Target, the ribonuclease VapC from Pseudomonadota: MSAVATVPNLPTGRRYLLDTNIVSHVIRAKDASLLARVAQTPMGRIAISSVSLAELEYGWQRAGRPPGLRLRIDAFVQRVDVLVWNDDVARCHGEVRAAWEARGVSLADLDMMIAAHAVAMDCILVSRDQAFGHVPDRLVLEVW

Starting binder, an 83-residue minibinder: SDLEKYEAMIKEMEDLLSLFEKKVNEYLRKGGKDEEIKEEIRNIAQVFLFKFILYHSKIEDLGFSTDAISSIFKKFMKVKKRL

Predicted complex (target, then binder):
């Protein structure tokens, strides 16, 4: 029995890291094709950076703490993995940001941190922001 | 009618919660080690969580109170914490 090679409850393949804008679209529930794609992806295969969670929490506070949005954020966070932006990610960020900026990449600070998180964790970054398409290597990007 | 749509969404969420709780109770009763039941729980939770996001938004758009679906979600979270 090849139990190690065929452990059925472990995710296989690379995880998807959703950028903050994608997460906002899911939570607003207005994009049917995006919701279908997320719903069909197994638990354990979808992640967000704690940076994106921080942005969502700030947005909720700025909006005056709407109770409905609170519950939708809570449900989403239960459905996905929240990846900690830790010291290993920070070291990766320093390396890739310097290399990318030396080659002319221009990203907002938080987008740079999320892209580096995807690289550090070997994730596919999911985004509709064309700025990520200018990143020359190491970043694997999909559009959903 | 919008009322029929609302009532259908609430019933679906109630049925999902009931199924989730039933499977969690079964899993714990059997010692919390049956991997097949654990996978069933994960699948039910996956459907529940996305239907909640979708239906909470639709109920707001239709102009109905979200109190019932919010209560169902809070009960789901209490059951989930037993795991």
């Amino acid at each position: 029995m090849s139990a190690v090679a065929t452990v059925p409850n472990l995710p296989t393949g690379r995880r998807y890291l959703l950028d903050t804008n994608i997460v906002s679209h899911v939570i607003r529930a207005k994009d049917a094709s995006l919701l279908a794609r997320v719903a069909q992806t197994p638990m354990g295969r979808i992640a967000i950076s704690s940076v994106s969670l921080a942005e969502l929490e700030y947005g909720w506070q700025r909006a005056g703490r709407p109770p409905g949005l609170r519950l939708r954020i809570d449900a989403f966070v239960q459905r996905v993995d929240v990846l900690v932006w830790n010291d290993d990610v920070a070291r990766c960020h320093g390396e890739v940001r310097a290399a990318w900026e030396a080659r002319g990449v221009s990203l907002a600070d938080l987008d740079m941190m999320i892209a580096a998180h995807a690289v550090a964790m070997d994730c596919i970054l999911v985004s509709r922001d064309q700025a990520f398409g200018h990143v020359p290597d190491r970043l694997v990007l999909e559009v959903w | 009618s919008d009322l029929e749509k609302y009532e259908a969404m609430i019933k679906e969420m109630e049925d999902l919660l009931s199924l989730f709780e039933k499977k969690v109770n079964e899993y714990l009763r059997k010692g919390g080690k049956d991997e097949e039941i654990k996978e069933e729980i994960r699948n039910i939770a996956q459907v529940f969580l996305f239907k909640f996001i979708l239906y909470h938004s639709k109920i707001e758009d239709l102009g109905f109170s979200t109190d019932a679906i919010s209560s169902i979600f809070k009960k789901f979270m209490k059951v989930k914490k037993r795991l």

The site is largely helical, taking in target residues V26 to K30, L35 to M43 and G68 to R79. The binder faces it with its second and third helices. All structures and binding effects here are computational predictions, with no experimental measurement behind them. Each design changes the parent sequence, meaning the best binder up to that point, and is compared with it.

## Design 1

Problem: Predict the direction in which E35->F + F52->V + F73->L shifts affinity for the target.

Solution: Downward; affinity likely drops, and the parent stays. Binder F52 (helix 2) and F73 (helix 3) both cover target L71 and A75, with F73 also reaching D74. The smaller V52 keeps only A75, and L73 only L71. Binder F35 merely grazes target N9. Thinner hydrophobic cover is a plausible cause, even though binder H56 now meets target L71.

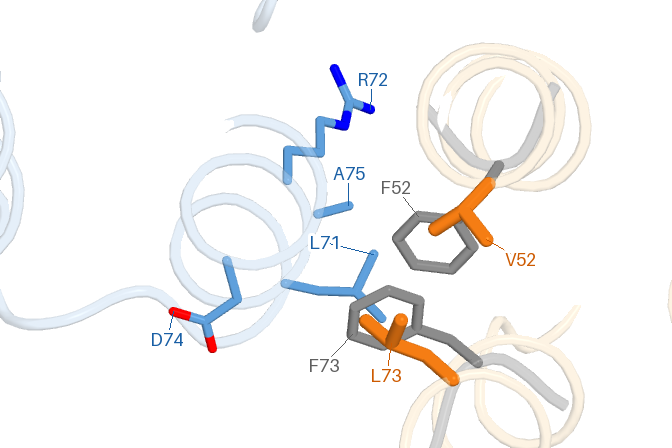
F52->V + F73->L near target L71, R72, D74 and A75, with old side chains gray, new ones orange and target residues blue. In every panel, a dashed line is a polar contact in that particular model; the discussion ignores those that don't recur across predictions.

## Design 2

Problem: Would V47->T likely compromise the hold of the binder on the target?

Solution: Unlikely; the hold probably stays about the same. Position 47 is on helix 2, but neither valine nor the similarly shaped threonine makes lasting contact with the target. The parent stays.

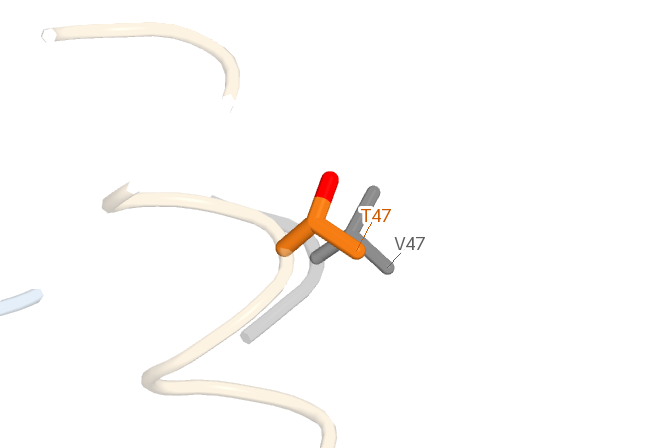
V47->T, with no target residue near enough to draw.

## Design 3

Problem: Evaluate the effect of I37->V on the predicted affinity of the binder for the target.

Solution: No discernible effect is predicted. This helix 2 position is off the interface before and after shortening. Binder F50 slips off target V38 at no evident cost, and the parent stays.

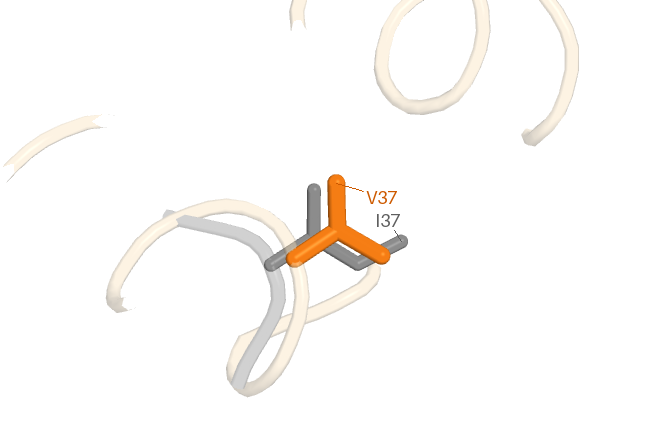
I37->V, with no target residue within drawing range.

## Design 4

Problem: Is R42->W + H56->E + S57->M a predicted upgrade?

Solution: No, a predicted downgrade, so the parent stays. On helix 2, W42 rests against target P8 and M43, where arginine only brushed N9 and M43. E56 replaces histidine's hydrogen bond to target R72 with a salt bridge. M57 touches target A29 and R72 but gives up serine's hydrogen bonds to K30 and the R28 backbone. Those lost bonds may outweigh the gains, though no single change can be blamed.

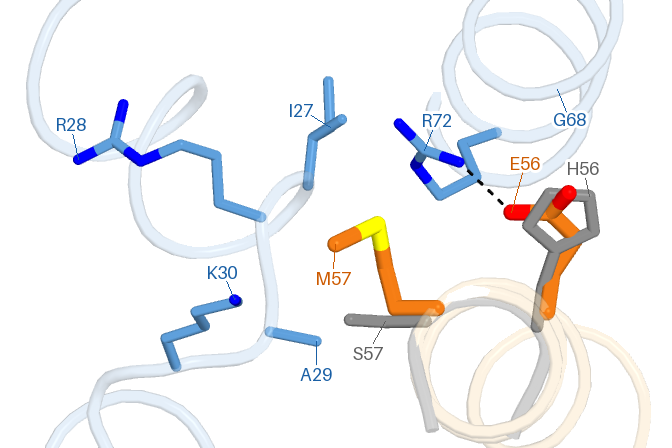
H56->E + S57->M near target R28, A29, K30, G68 and R72.

## Design 5

Problem: In what direction, if any, would R42->I move predicted binding?

Solution: No direction; predicted binding stays put, as does the parent. Arginine skims target N9 and M43, and isoleucine skims only M43. The positive charge seems to contribute little at this edge of the interface.

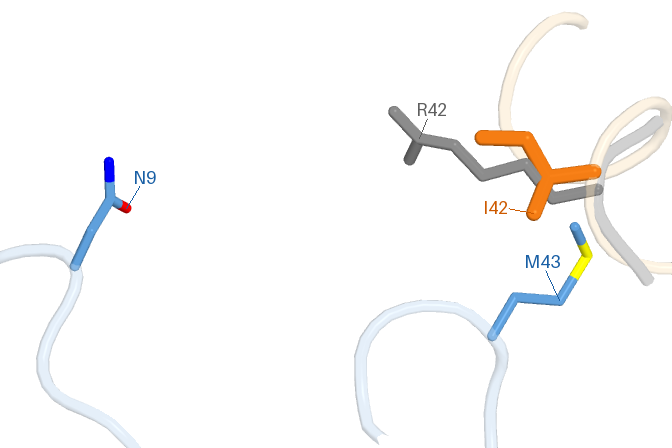
R42->I beside target N9 and M43.

## Design 6

Problem: Should I expect H56->V to boost binding?

Solution: Yes, a boost is likely, and V56 enters the parent sequence. Histidine lies against target G68 and R72 and hydrogen-bonds to R72. Valine gives up that bond but keeps both neighbors and adds target L71. Elsewhere, binder S70 meets L71 while F73 leaves it, and binder S57 loses its bond to the target R28 backbone. A compact nonpolar group probably suits the surface formed by glycine, leucine and the arginine's carbon chain.

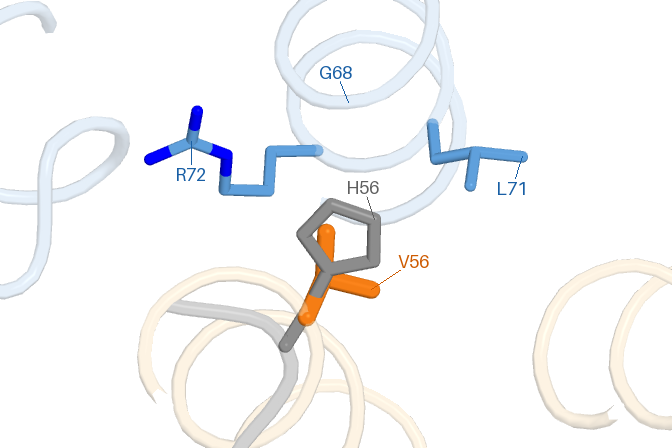
H56->V against target G68, L71 and R72.

## Design 7

Problem: Predict the direction in which E60->P shifts affinity for the target.

Solution: Downward; affinity likely drops sharply, and the parent stays. Binder E60 forms a salt bridge with target R72, whereas proline makes no lasting contact. The bridge from binder D61 to target K30 also disappears, and binder V56 leaves target G68. Proline lacks both the charge and a backbone NH, so it may disturb this end of helix 2 as well as removing an ion pair.

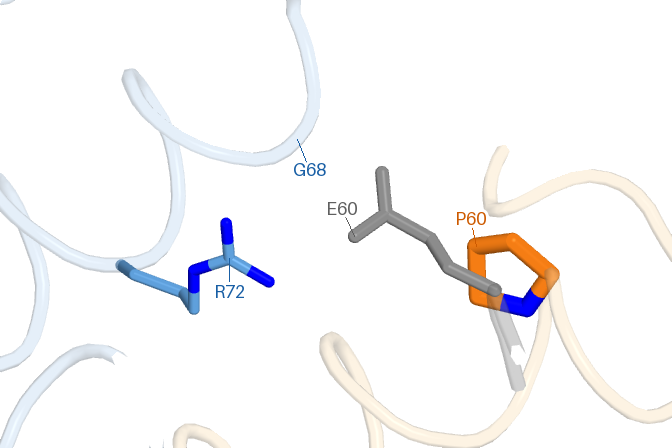
E60->P near target G68 and R72.

## Design 8

Problem: Would V47->T likely compromise the hold of the parent that now carries V56?

Solution: Unlikely; the hold again probably stays the same. Neither side chain engages the target, so the added hydroxyl has no partner there. The parent keeps V47.

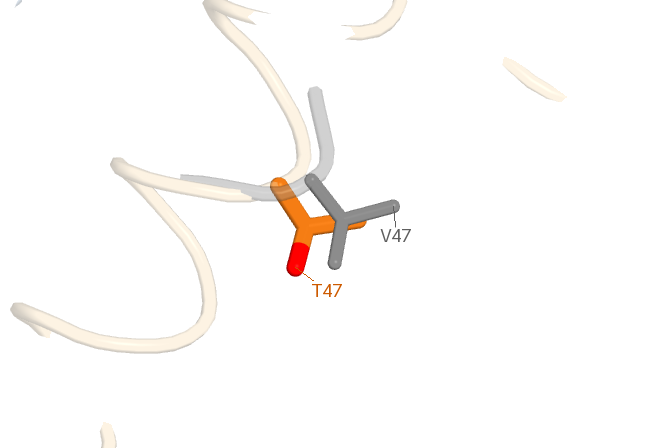
V47->T, with no target residue close enough to appear.

## Design 9

Problem: Evaluate the effect of Q46->Y + F50->K + V56->D on predicted affinity.

Solution: Predicted affinity decreases greatly, and the parent stays. The variant cannot be placed reliably on the target, so its contacts are unknown. In the parent, Q46 hydrogen-bonds to the backbone of target A39, T41 and M43, F50 touches target A39, and V56 covers target L71. Lysine might be repelled by nearby target R79, and aspartate might sit poorly against L71, but both are conjectures.

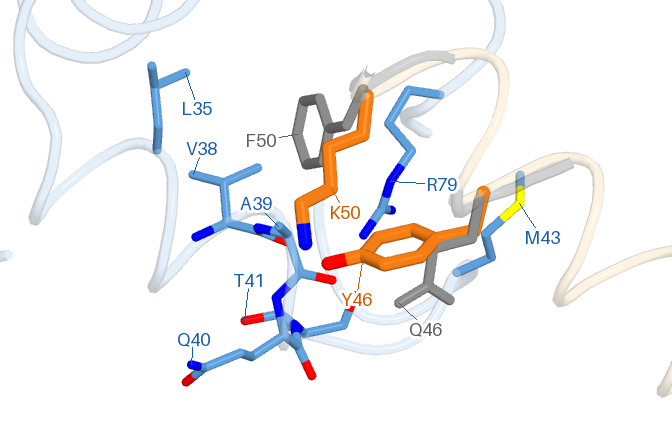
Q46->Y + F50->K, laid onto the parent's pose, near target A39, T41, M43 and R79.

## Design 10

Problem: Is I53->Y a predicted upgrade?

Solution: No, a major predicted downgrade, so the parent stays. From helix 2, I53 nestles among target I27, R72, A75 and F76. Tyrosine trades I27 for V26 and hydrogen-bonds to the F76 backbone, while binder V56 loses target G68. The ring is probably too large for this mostly hydrophobic hollow, and the new bond does not compensate.

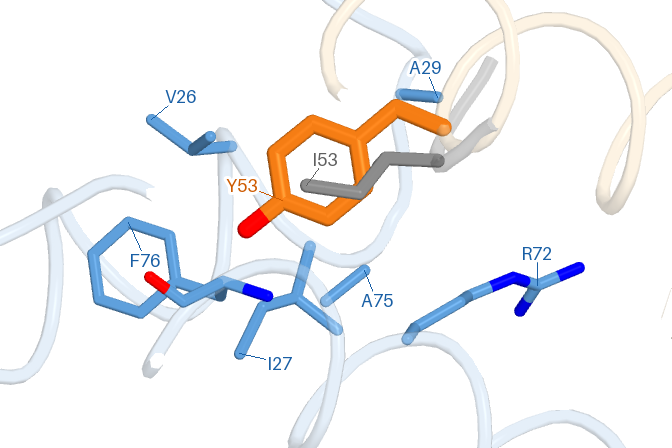
I53->Y among target V26, I27, R72, A75 and F76.

## Design 11

Problem: In what direction, if any, would F50->I move predicted binding?

Solution: Upward, by prediction, and I50 joins the parent sequence. In the parent, the phenylalanine on helix 2 rests only on target A39. Isoleucine, although smaller, reaches V38 and R79 as well. Its branched shape appears to fit this spot more closely than the flat ring.

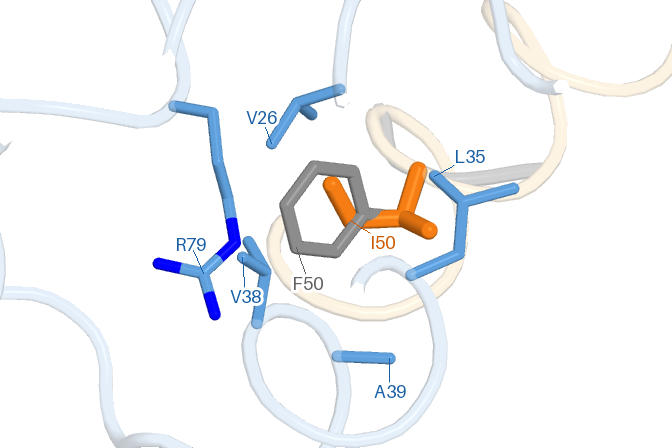
F50->I near target V38, A39 and R79.

## Design 12

Problem: Should I expect I53->W to boost binding?

Solution: No, expect a steep decline; the parent stays. Tryptophan keeps target F76 but abandons I27, R72 and A75 for V26, L35 and V38. Binder I50 loses target V38 and R79, and binder Q46 loses target P42. As with tyrosine, a large ring seems unable to occupy isoleucine's place, and it disturbs neighboring contacts.

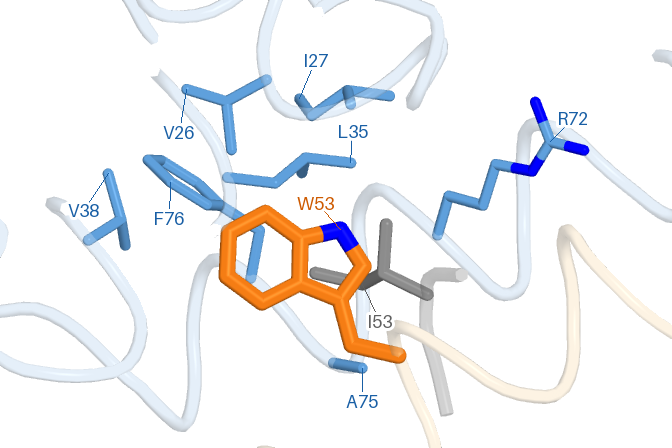
I53->W among target V26, I27, L35, V38, A75 and F76.

## Design 13

Problem: Predict the direction in which Q46->R + I50->L + L54->P shifts affinity for the target.

Solution: Downward; affinity likely drops, and the parent stays. R46 keeps glutamine's hydrogen bond to the target A39 backbone but loses the one to M43. L50 holds target A39 and releases V38 and R79. Position 54 hardly meets the target with either residue, but proline could bend helix 2 just beside binder I53. Any of these effects may contribute.

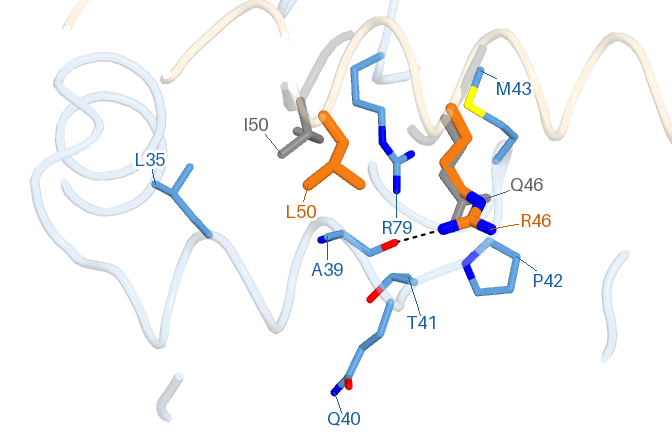
Q46->R + I50->L near target A39, P42, M43 and R79.

## Design 14

Problem: Would R42->M + Q46->R + K80->R likely compromise the binder's hold?

Solution: Unlikely; the hold probably stays about the same, and the parent is kept. M42 exchanges a hydrogen bond to target N9 for contact with M43. R46 again loses the bond to the target M43 backbone and sits near the like charge of target R79. On helix 3, R80 bonds to the backbone of target Q78, a residue that lysine also engaged. Small gains and losses may cancel. That R46 is tolerated here hints that the other changes caused the drop in design 13.

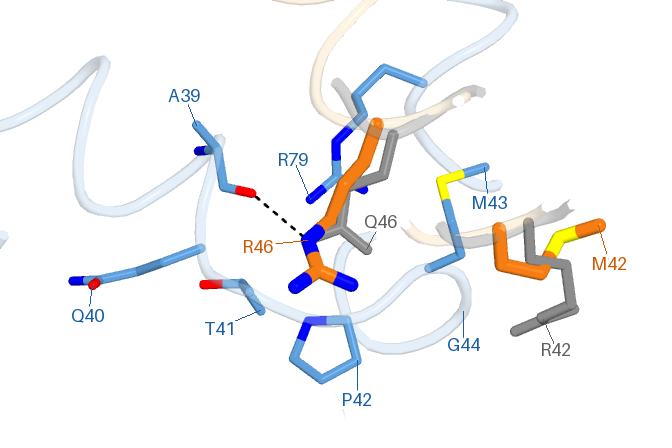
R42->M + Q46->R near target A39, P42, M43 and R79.

## Design 15

Problem: Evaluate the effect of R42->M + Q46->G + I50->D on predicted affinity.

Solution: Predicted affinity increases, and all three changes pass into the parent sequence. M42 leans on target M43 in place of arginine's bond to N9. G46 gives up glutamine's bonds to the target backbone and only brushes M43 and R79. D50 leaves target V38 and A39 but forms a salt bridge with R79. That charge pairing is a plausible source of the gain, perhaps with room made by glycine, but none of these changes is tested alone.

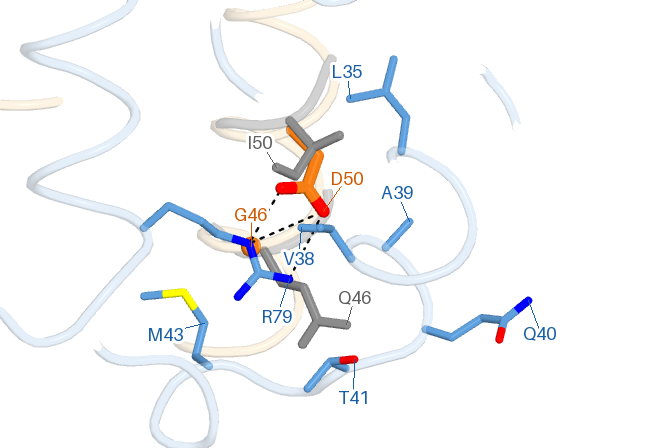
Q46->G + I50->D near target V38, A39, M43 and R79.

## Design 16

Problem: Is L54->Y a predicted upgrade?

Solution: No, more of a sidegrade by prediction, and the parent stays. Leucine and tyrosine both just graze target A29 and L35. Although next to binder I53, this position seems to have room for a ring and little to gain from one.

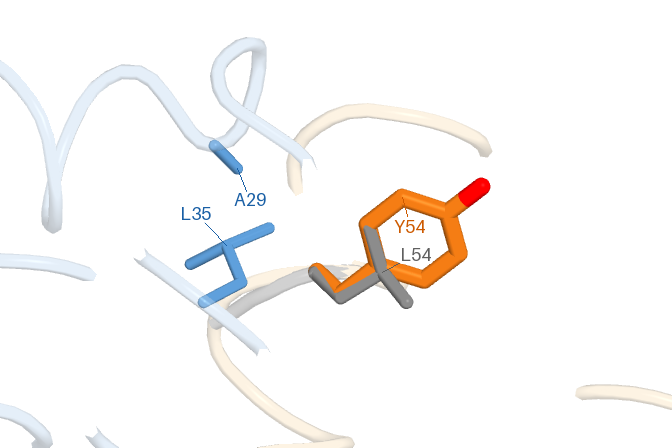
L54->Y beside target A29 and L35.

## Design 17

Problem: In what direction, if any, would L49->W + V56->L + F73->W move predicted binding?

Solution: Far downward, by prediction, so the parent stays. On helix 2, L49 lies against target A75, Q78 and R79; W49 trades Q78 for F76 and hydrogen-bonds to the A75 backbone. L56 loses target G68, and W73 shifts from target D74 to L71 and Q78 while keeping A75. Binder I53 meanwhile loses target A75 and F76. The combined bulk probably crowds isoleucine out of its seat.

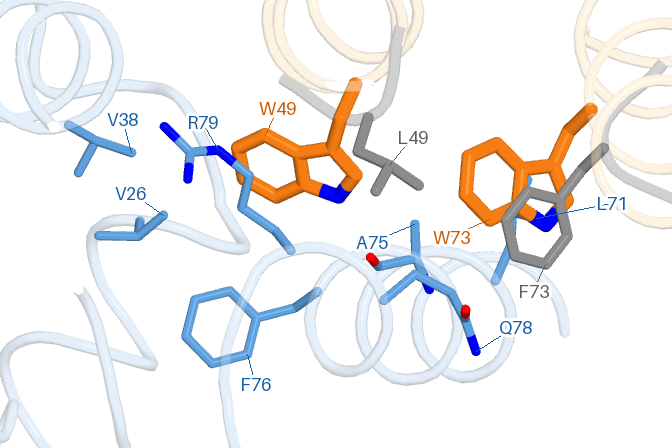
L49->W + F73->W around target L71, A75, F76, Q78 and R79.

## Design 18

Problem: Should I expect L49->E + I53->A + E60->L to boost binding?

Solution: No, expect a large decline; the parent stays. No dependable bound arrangement emerges, so only the old contacts can guide an explanation. E49 would put a charge where leucine covers target A75, A53 would leave the hollow by target I27 and F76 underfilled, and L60 cannot form a salt bridge with target R72. Their separate costs are unknown.

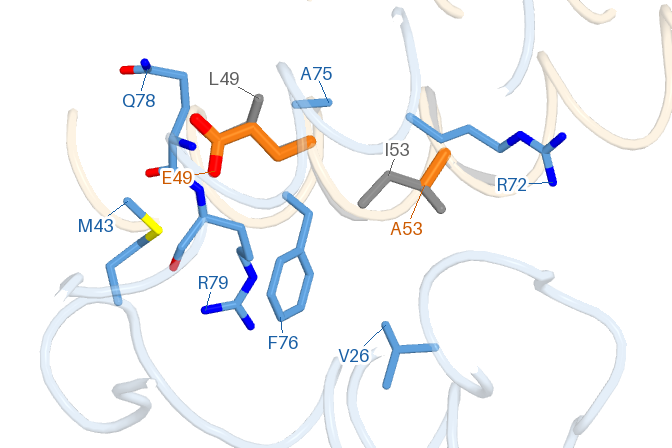
L49->E + I53->A, laid onto the parent's pose, near target R72, A75, F76, Q78 and R79.

## What the predictions favor

The best binder overall is design 15, with this sequence: SDLEKYEAMIKEMEDLLSLFEKKVNEYLRKGGKDEEIKEEIMNIAGVFLDKFILYVSKIEDLGFSTDAISSIFKKFMKVKKRL

It differs from the start by R42->M + Q46->G + F50->D + H56->V. It is predicted to bind far better, and its interface is modelled with confidence.

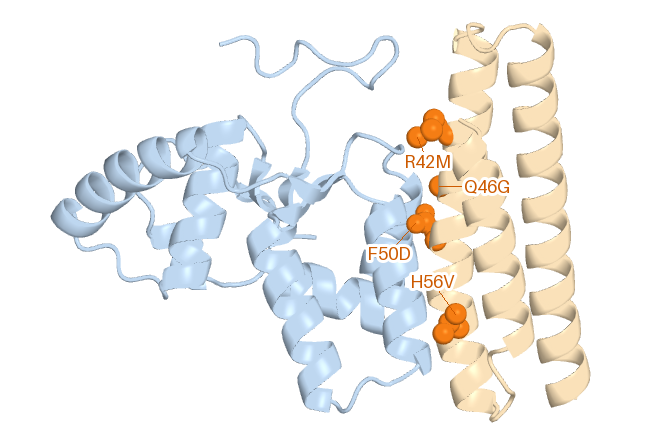
The whole final complex, with the target pale blue, the binder pale orange and side chains that differ from the start as orange spheres.

The predictions favor a closely fitted hydrophobic center along the target helix from G68 to R79. Binder position 53 does best with a medium aliphatic side chain, isoleucine, against target I27, A75 and F76, and position 56 with a compact valine against target G68, L71 and R72. Binder L49, F52 and F73 surround target A75, and designs that resize them fare worse, though always with other changes present.

Around that center, the favored binder offers acids to the target's basic residues: D50 to R79, E60 to R72 and D61 to K30. Position 50 also does well with isoleucine. Binder S57 and K80 add hydrogen bonds to target K30 and Q78. Positions 37, 42, 47 and 54 tolerate some substitution, and the glutamine at 46 appears dispensable alongside M42 and D50.

The predictions argue against large rings at 53 and proline at 60. Less certainly, they also disfavor proline at 54, extra bulk around target A75, and charges at 49 or 56.